A nanobody against momilactone A synthase

The target was momilactone A synthase, in this sequence, possibly a single domain: MSKSRLEGKVALVTGAASGIGEETVRLFAANGAFVVAADVQDGLGQQVVQSIGSEKVTYHHCDVRDEKQVEATVNYTLEKYGKLDILFSNAGIIGKDAAKYFEY

The starting nanobody was: EVQLVESGGGTVQPGGSLRLSCEVSGTISRIIMAGWDRQAPGKQRELVATIVNDDNTNYADSVKGRFAISRDKDKNTVYLEMNNLKPEDTAVYYCDVVAVLRGVNRLKRSWGQGTQVTVSS

The predicted pose of the binder on its target:
């Protein structure tokens, strides 16, 4: 089976510090993606980065209910990696306001 | 547990079309990532198409523009529409799914048994 399904892709995962979000960050990184892990739980989010390795995953504070923070997180991703291929909205409530920053 | 049932393979003429299906069953709440790989005799397994969540798709260069991956959220089914098929598309096609297990809130990755696609005159 292919082990690098997402090789070279850049993903932004919200709700990334725990639960399904954290597992998704680990899944994407294990499949070759670079991941921006976005959450409000800074300590837990940094622990996720440390456990995977900062070459594959970076943490960025983002309260997805705040449009300015979502914009800042997208800009951080674009500045760091030059693109954004995958948005994984773990919260399921980012809603329509955040969608304007992503292509479908 | 999670089970995958692949279908839709077969033999077609060059230029023909097939639709592969991967029906995902079990106690799952959502599919996080799915995809199709293929392996021709004597060749390495090759990534064909990937869908993340239900909206981000990616394709191998050799199939881009001819193949389309999609999902039916209501049926927990992943599809690969294959158009303008060529002899080099002949392979066993495998479905790959990562889903959230209901109740335990954990990811589980599952692979299909494969379905044969043969493109020949």

The site combined a helical face of the target (Ile20, Glu23, Thr24, Leu27, Phe28), a strand (Ile86, Leu87, Phe88) and loops carrying Arg5, Leu6, Lys9 and Asp85. Numbering is sequential along each chain, not by an antibody scheme. All structures and outcomes were computed, not measured. Each candidate was made by editing the best nanobody so far, called the parent, and was compared with it.

The first candidate carried N56T in CDR2 and V98T in CDR3, and by the model it was about as likely to bind as the parent, which was retained. Like asparagine, Thr56 hydrogen-bonded to the target's Asp85 backbone and lay against Ile86. Thr98, similar in shape to valine, kept the contact with the target's Leu27.

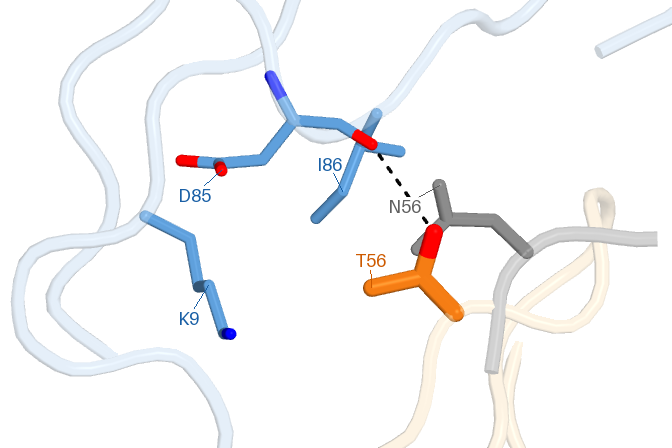
N56T beside the target's Lys9, Asp85 and Ile86, with the old side chain gray, the new one orange and target residues blue. Here and below, any dashes link polar atoms that lie close in one sampled model; some don't hold up in repeat predictions, and the text doesn't count them.

V52L in CDR2 with R109Y in CDR3 made predicted binding less likely. Val52 had rested on the target's Phe28 and Ile86, whereas the longer leucine traded Phe28 for Leu6. Tyr109 removed a positive charge near the target's Arg5 but gave up a hydrogen bond to Asn31. Either edit could have been responsible.

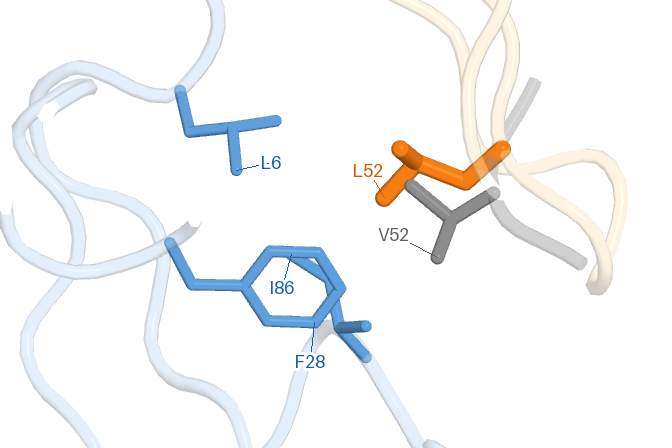
V52L with the target's Leu6, Phe28 and Ile86.

The pairing of I32L in CDR1 with N56S was also less likely to bind, by the model. Leu32 added the target's Thr24 and Phe28 to the existing Phe88 contact. Ser56 kept the hydrogen bond to Asp85 but no longer reached Ile86, suggesting that this position needed some bulk too, although the leucine could not be cleared of blame.

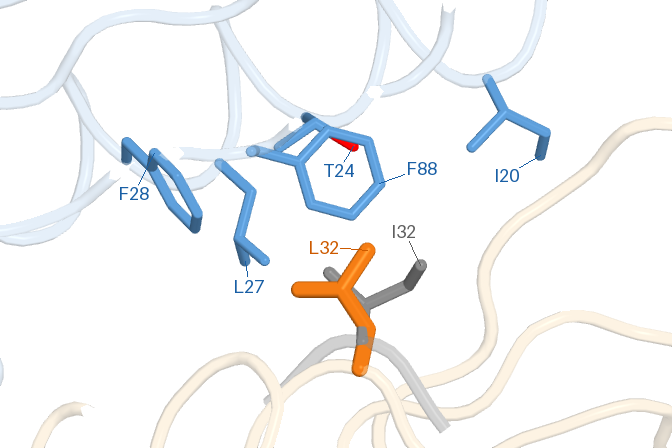
I32L among the target's Ile20, Thr24, Leu27, Phe28 and Phe88.

With G35Q in CDR1 and D55N in CDR2, the modelled likelihood of binding fell sharply. Position 55 had no steady contact before or after. Gln35 hydrogen-bonded to the target's Arg5, which glycine had only grazed, but that arginine lost its salt bridge to the nanobody's Asp37 and its hydrogen bonds to Ala49 and Thr50. The new side chain probably intruded on an arrangement that already suited arginine.

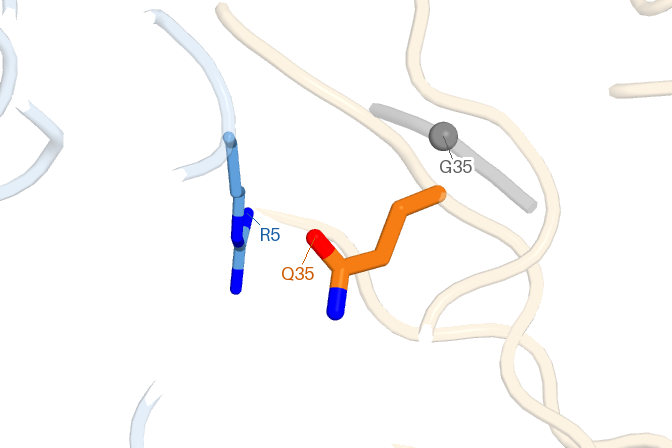
G35Q next to the target's Arg5.

M33H in CDR1, combined with R109Q, left the nanobody far less likely to bind in the model. No reliable pose emerged, so there were no new contacts to interpret. Met33 had spanned the target's Arg5, Leu6 and Leu27, and a rigid, polar ring may have been a poor substitute for its flexible, nonpolar chain.

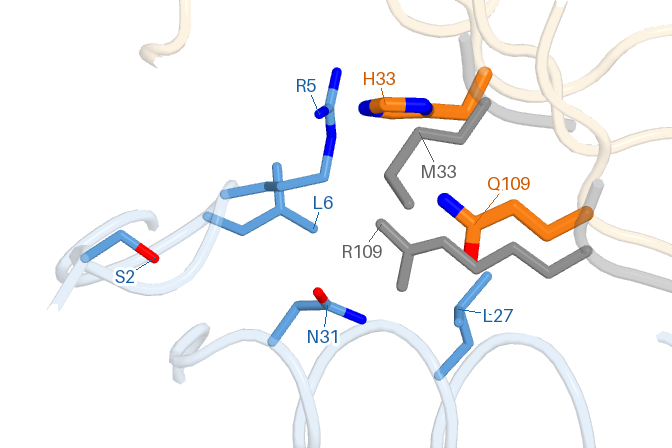
M33H and R109Q with the target's Ser2, Arg5, Leu6, Leu27 and Asn31.

The next candidate joined R30Y in CDR1, N53E and N56T in CDR2, and V104D in CDR3. The model rated it more likely to bind, and it became the parent. Tyr30 and Glu53 lay against the target's Phe88, as their predecessors had, with tyrosine now offering an aromatic partner. Thr56 preserved its contacts, and Asp104 made no steady ones. The unedited Asp54 gained contact with the target's Ile86 and a hydrogen bond to the Leu87 backbone. A closer fit along the strand may explain the gain, but no single edit could be credited.

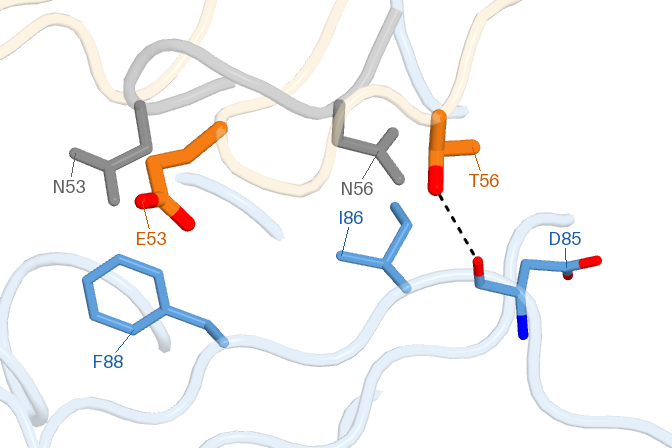
N56T and N53E beside the target's Asp85, Ile86 and Phe88.

V98T with R109T left the predicted chance of binding essentially unchanged, and the parent stayed. Thr98 again rested on the target's Leu27, while Thr109 had no lasting contact. Removing the like charge near the target's Arg5 brought no evident benefit.

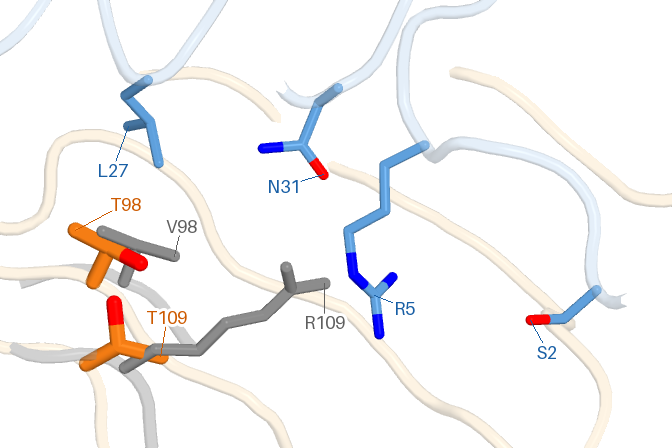
R109T and V98T with the target's Ser2, Arg5, Leu27 and Asn31.

A candidate bearing A34F in CDR1 and T50A in CDR2 was much less likely to bind, by the model. Phe34 hardly touched the target's Arg5, just as alanine had. Ala50 still lay against that arginine but lacked threonine's hydrogen-bonding hydroxyl, and the backbone bond from the nanobody's Ala49 vanished too. A looser hold on Arg5 was a plausible cause, though the bulky phenylalanine might also have disturbed the nanobody's fold.

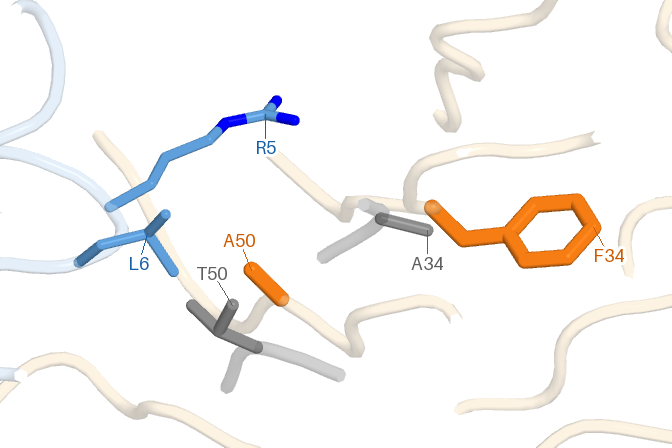
T50A and A34F near the target's Arg5 and Leu6.

When V98T was paired with V100A in CDR3, modelled binding became more likely, and both edits were carried forward. Thr98 kept its contact with the target's Leu27, while Ala100 only brushed Ile20, where valine had packed. The nanobody's Ile32 gained Leu27, Asn105 moved from Ile20 to Gly19, and Leu107 lost a backbone hydrogen bond to Glu23. Since V98T had appeared in two neutral candidates, the smaller residue at 100 was the likelier cause, perhaps by letting the loops settle differently on the helix.

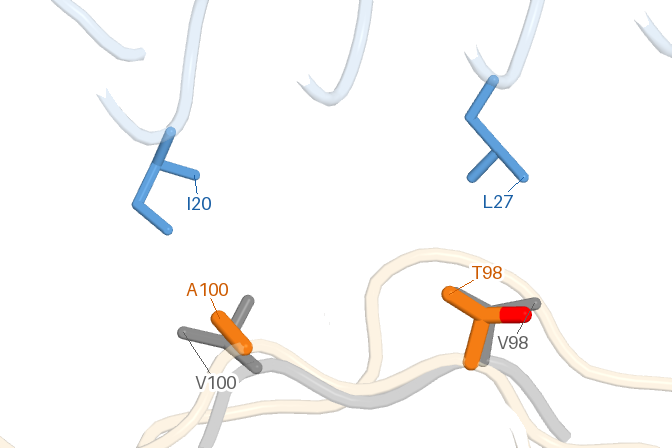
V98T and V100A with the target's Ile20 and Leu27.

T50S and T56E in CDR2, together with D104N and L107I in CDR3, greatly lowered the predicted likelihood of binding. Ser50 hydrogen-bonded to the backbone of the target's Arg5, and the bond from the nanobody's Ala49 was lost. Glu56 formed a salt bridge with the target's Lys9, but sat near the like-charged Asp85 and no longer bonded to its backbone. Ile107 regained the bond to Glu23 but lost Ile20, and Asn104 had no steady partner. The new polar contacts apparently did not repay these scattered losses.

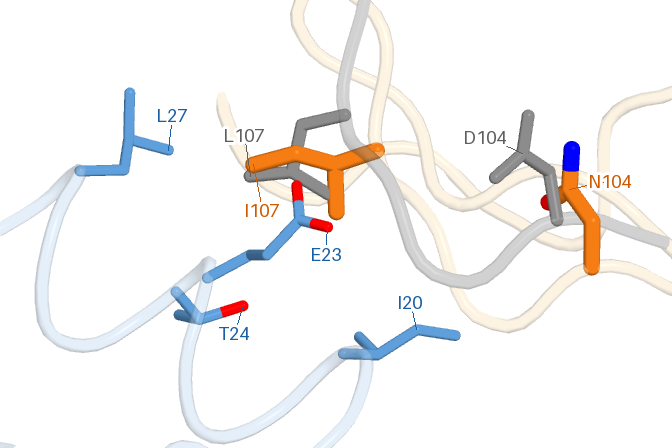
L107I and D104N with the target's Ile20, Glu23, Thr24 and Leu27.

The model found a candidate with T57E in CDR2 and D96K in CDR3 far less likely to bind, and could not place it with confidence. Thr57 had only skimmed the target's Lys9, but Asp96 had formed a salt bridge with Arg5. Reversing that charge would be expected to repel the arginine, making D96K the stronger suspect.

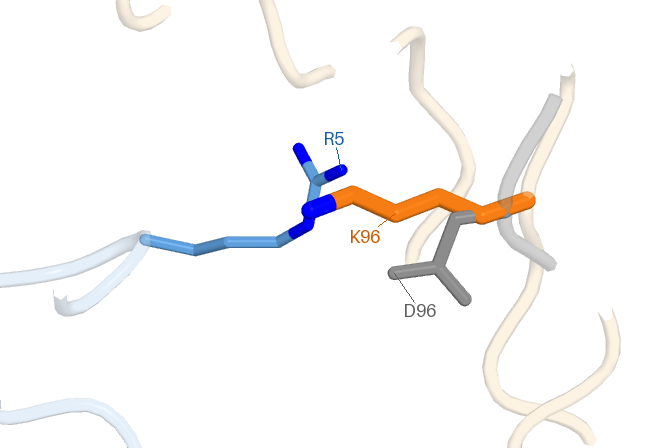
D96K beside the target's Arg5, with the variant laid onto the parent's pose.

N58D in CDR2 and K108E in CDR3 raised the modelled likelihood of binding, giving a new parent. Asn58 had touched the target's Lys9 and hydrogen-bonded to the Arg5 backbone. Aspartate gave up that bond but added a salt bridge to Lys9 with almost no change in size. Position 108 had no steady contact in either form, so the bridge was the more direct explanation, although both edits made the nanobody more negative.

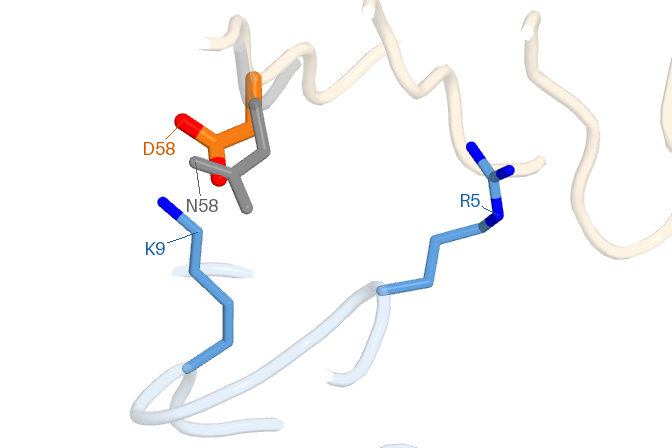
N58D with the target's Arg5 and Lys9.

The combination of Y30L, T56M, D104N and L107F was less likely to bind, by the model. Leu30 still touched the target's Phe88, Phe107 added Thr24 to its contacts, and Asn104 remained unengaged. Met56 spread over Lys9, Asp85 and Ile86 but could not reproduce threonine's hydrogen bond, and the nanobody's Asp54 lost its hold on Ile86 and Leu87. Extra nonpolar contact seemed a poor exchange for bonds to the target's backbone.

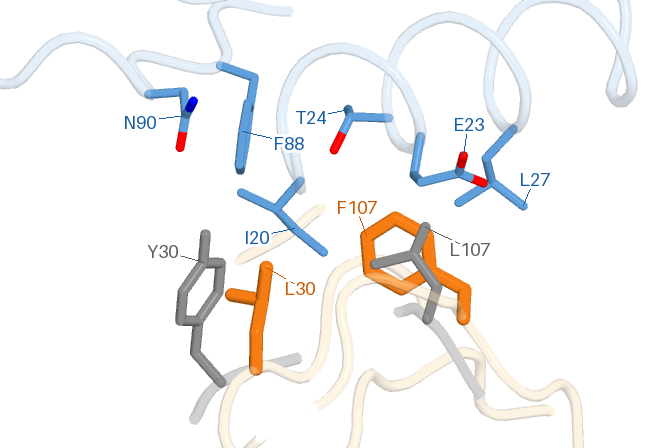
L107F and Y30L with the target's Ile20, Glu23, Thr24, Leu27, Phe88 and Asn90.

D54Y in CDR2 with D104Y made predicted binding far less likely. Asp54 had nestled against the target's Ile86 and Leu87 and bonded to the Leu87 backbone. Tyr54 made no steady contact, and the nanobody's Thr56 lost its bond to Asp85. Tyr104, like aspartate, merely grazed the target's Ile20, so the damage probably arose along the strand.

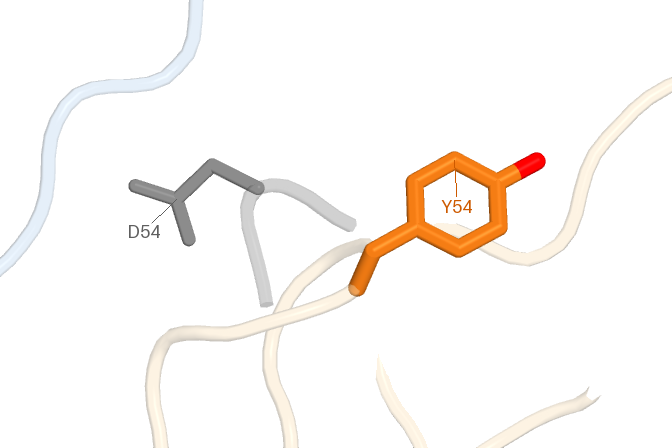
D54Y, with the old binder laid onto the new pose and no target residue close enough to be drawn.

With T98R and A100V, the candidate was again much less likely to bind in the model. Both residues touched the same target partners as the parent's, Leu27 and Ile20 respectively. However, the nanobody's Ile32 lost Leu27, Asn105 lost Gly19 and Leu107 lost Ile20. Valine had been workable at 100 earlier, so the size of the drop suggested that a long, charged arginine fitted badly against Leu27.

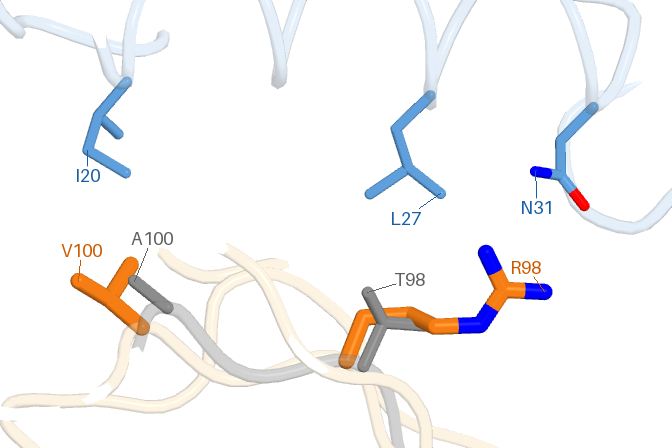
T98R and A100V with the target's Ile20, Leu27 and Asn31.

I32E, accompanied by R106K in CDR3, reduced the modelled chance of binding. Position 106 scarcely touched the target either way. Glu32 gained a hydrogen bond to the target's Thr24 but lost Phe28, and the nanobody's Glu53 lost Phe88. Placing a carboxylate among leucine and phenylalanine side chains probably cost more than the bond returned.

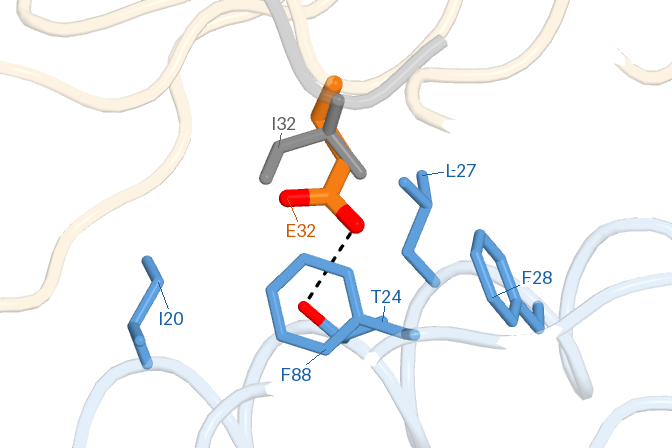
I32E among the target's Ile20, Thr24, Leu27, Phe28 and Phe88.

The best design overall carried R30Y, N53E, N56T, N58D, V98T, V100A, V104D and K108E. By the model it was far more likely to bind than the starting nanobody, and its interface was predicted with confidence. Its sequence was: EVQLVESGGGTVQPGGSLRLSCEVSGTISYIIMAGWDRQAPGKQRELVATIVEDDTTDYADSVKGRFAISRDKDKNTVYLEMNNLKPEDTAVYYCDVTAALRGDNRLERSWGQGTQVTVSS

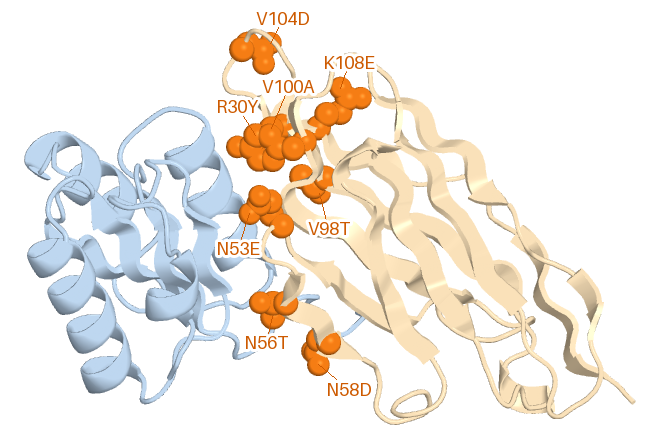
The whole final complex, with the target pale blue, the binder pale orange and side chains that differ from the start as orange spheres.

The predictions favored a binder that surrounded the target's Arg5 with acidic Asp37 and Asp96, the hydroxyl of Thr50 and the backbone of Ala49, and met Lys9 with Asp58. Along the target's strand they favored compact polar residues, Asp54 and Thr56, bonded to the backbone. The nonpolar surface of Ile20, Leu27, Phe28 and Phe88 was best covered by the binder's Tyr30, Ile32, Met33, Val52 and Leu107, with small side chains at 98 and 100. Most edits were tested only in combination, but the results argued against bulk at 35 or 54, charge at 32 or 98, a positive residue at 96, and new contacts gained at the expense of the bonds to Arg5 or the strand.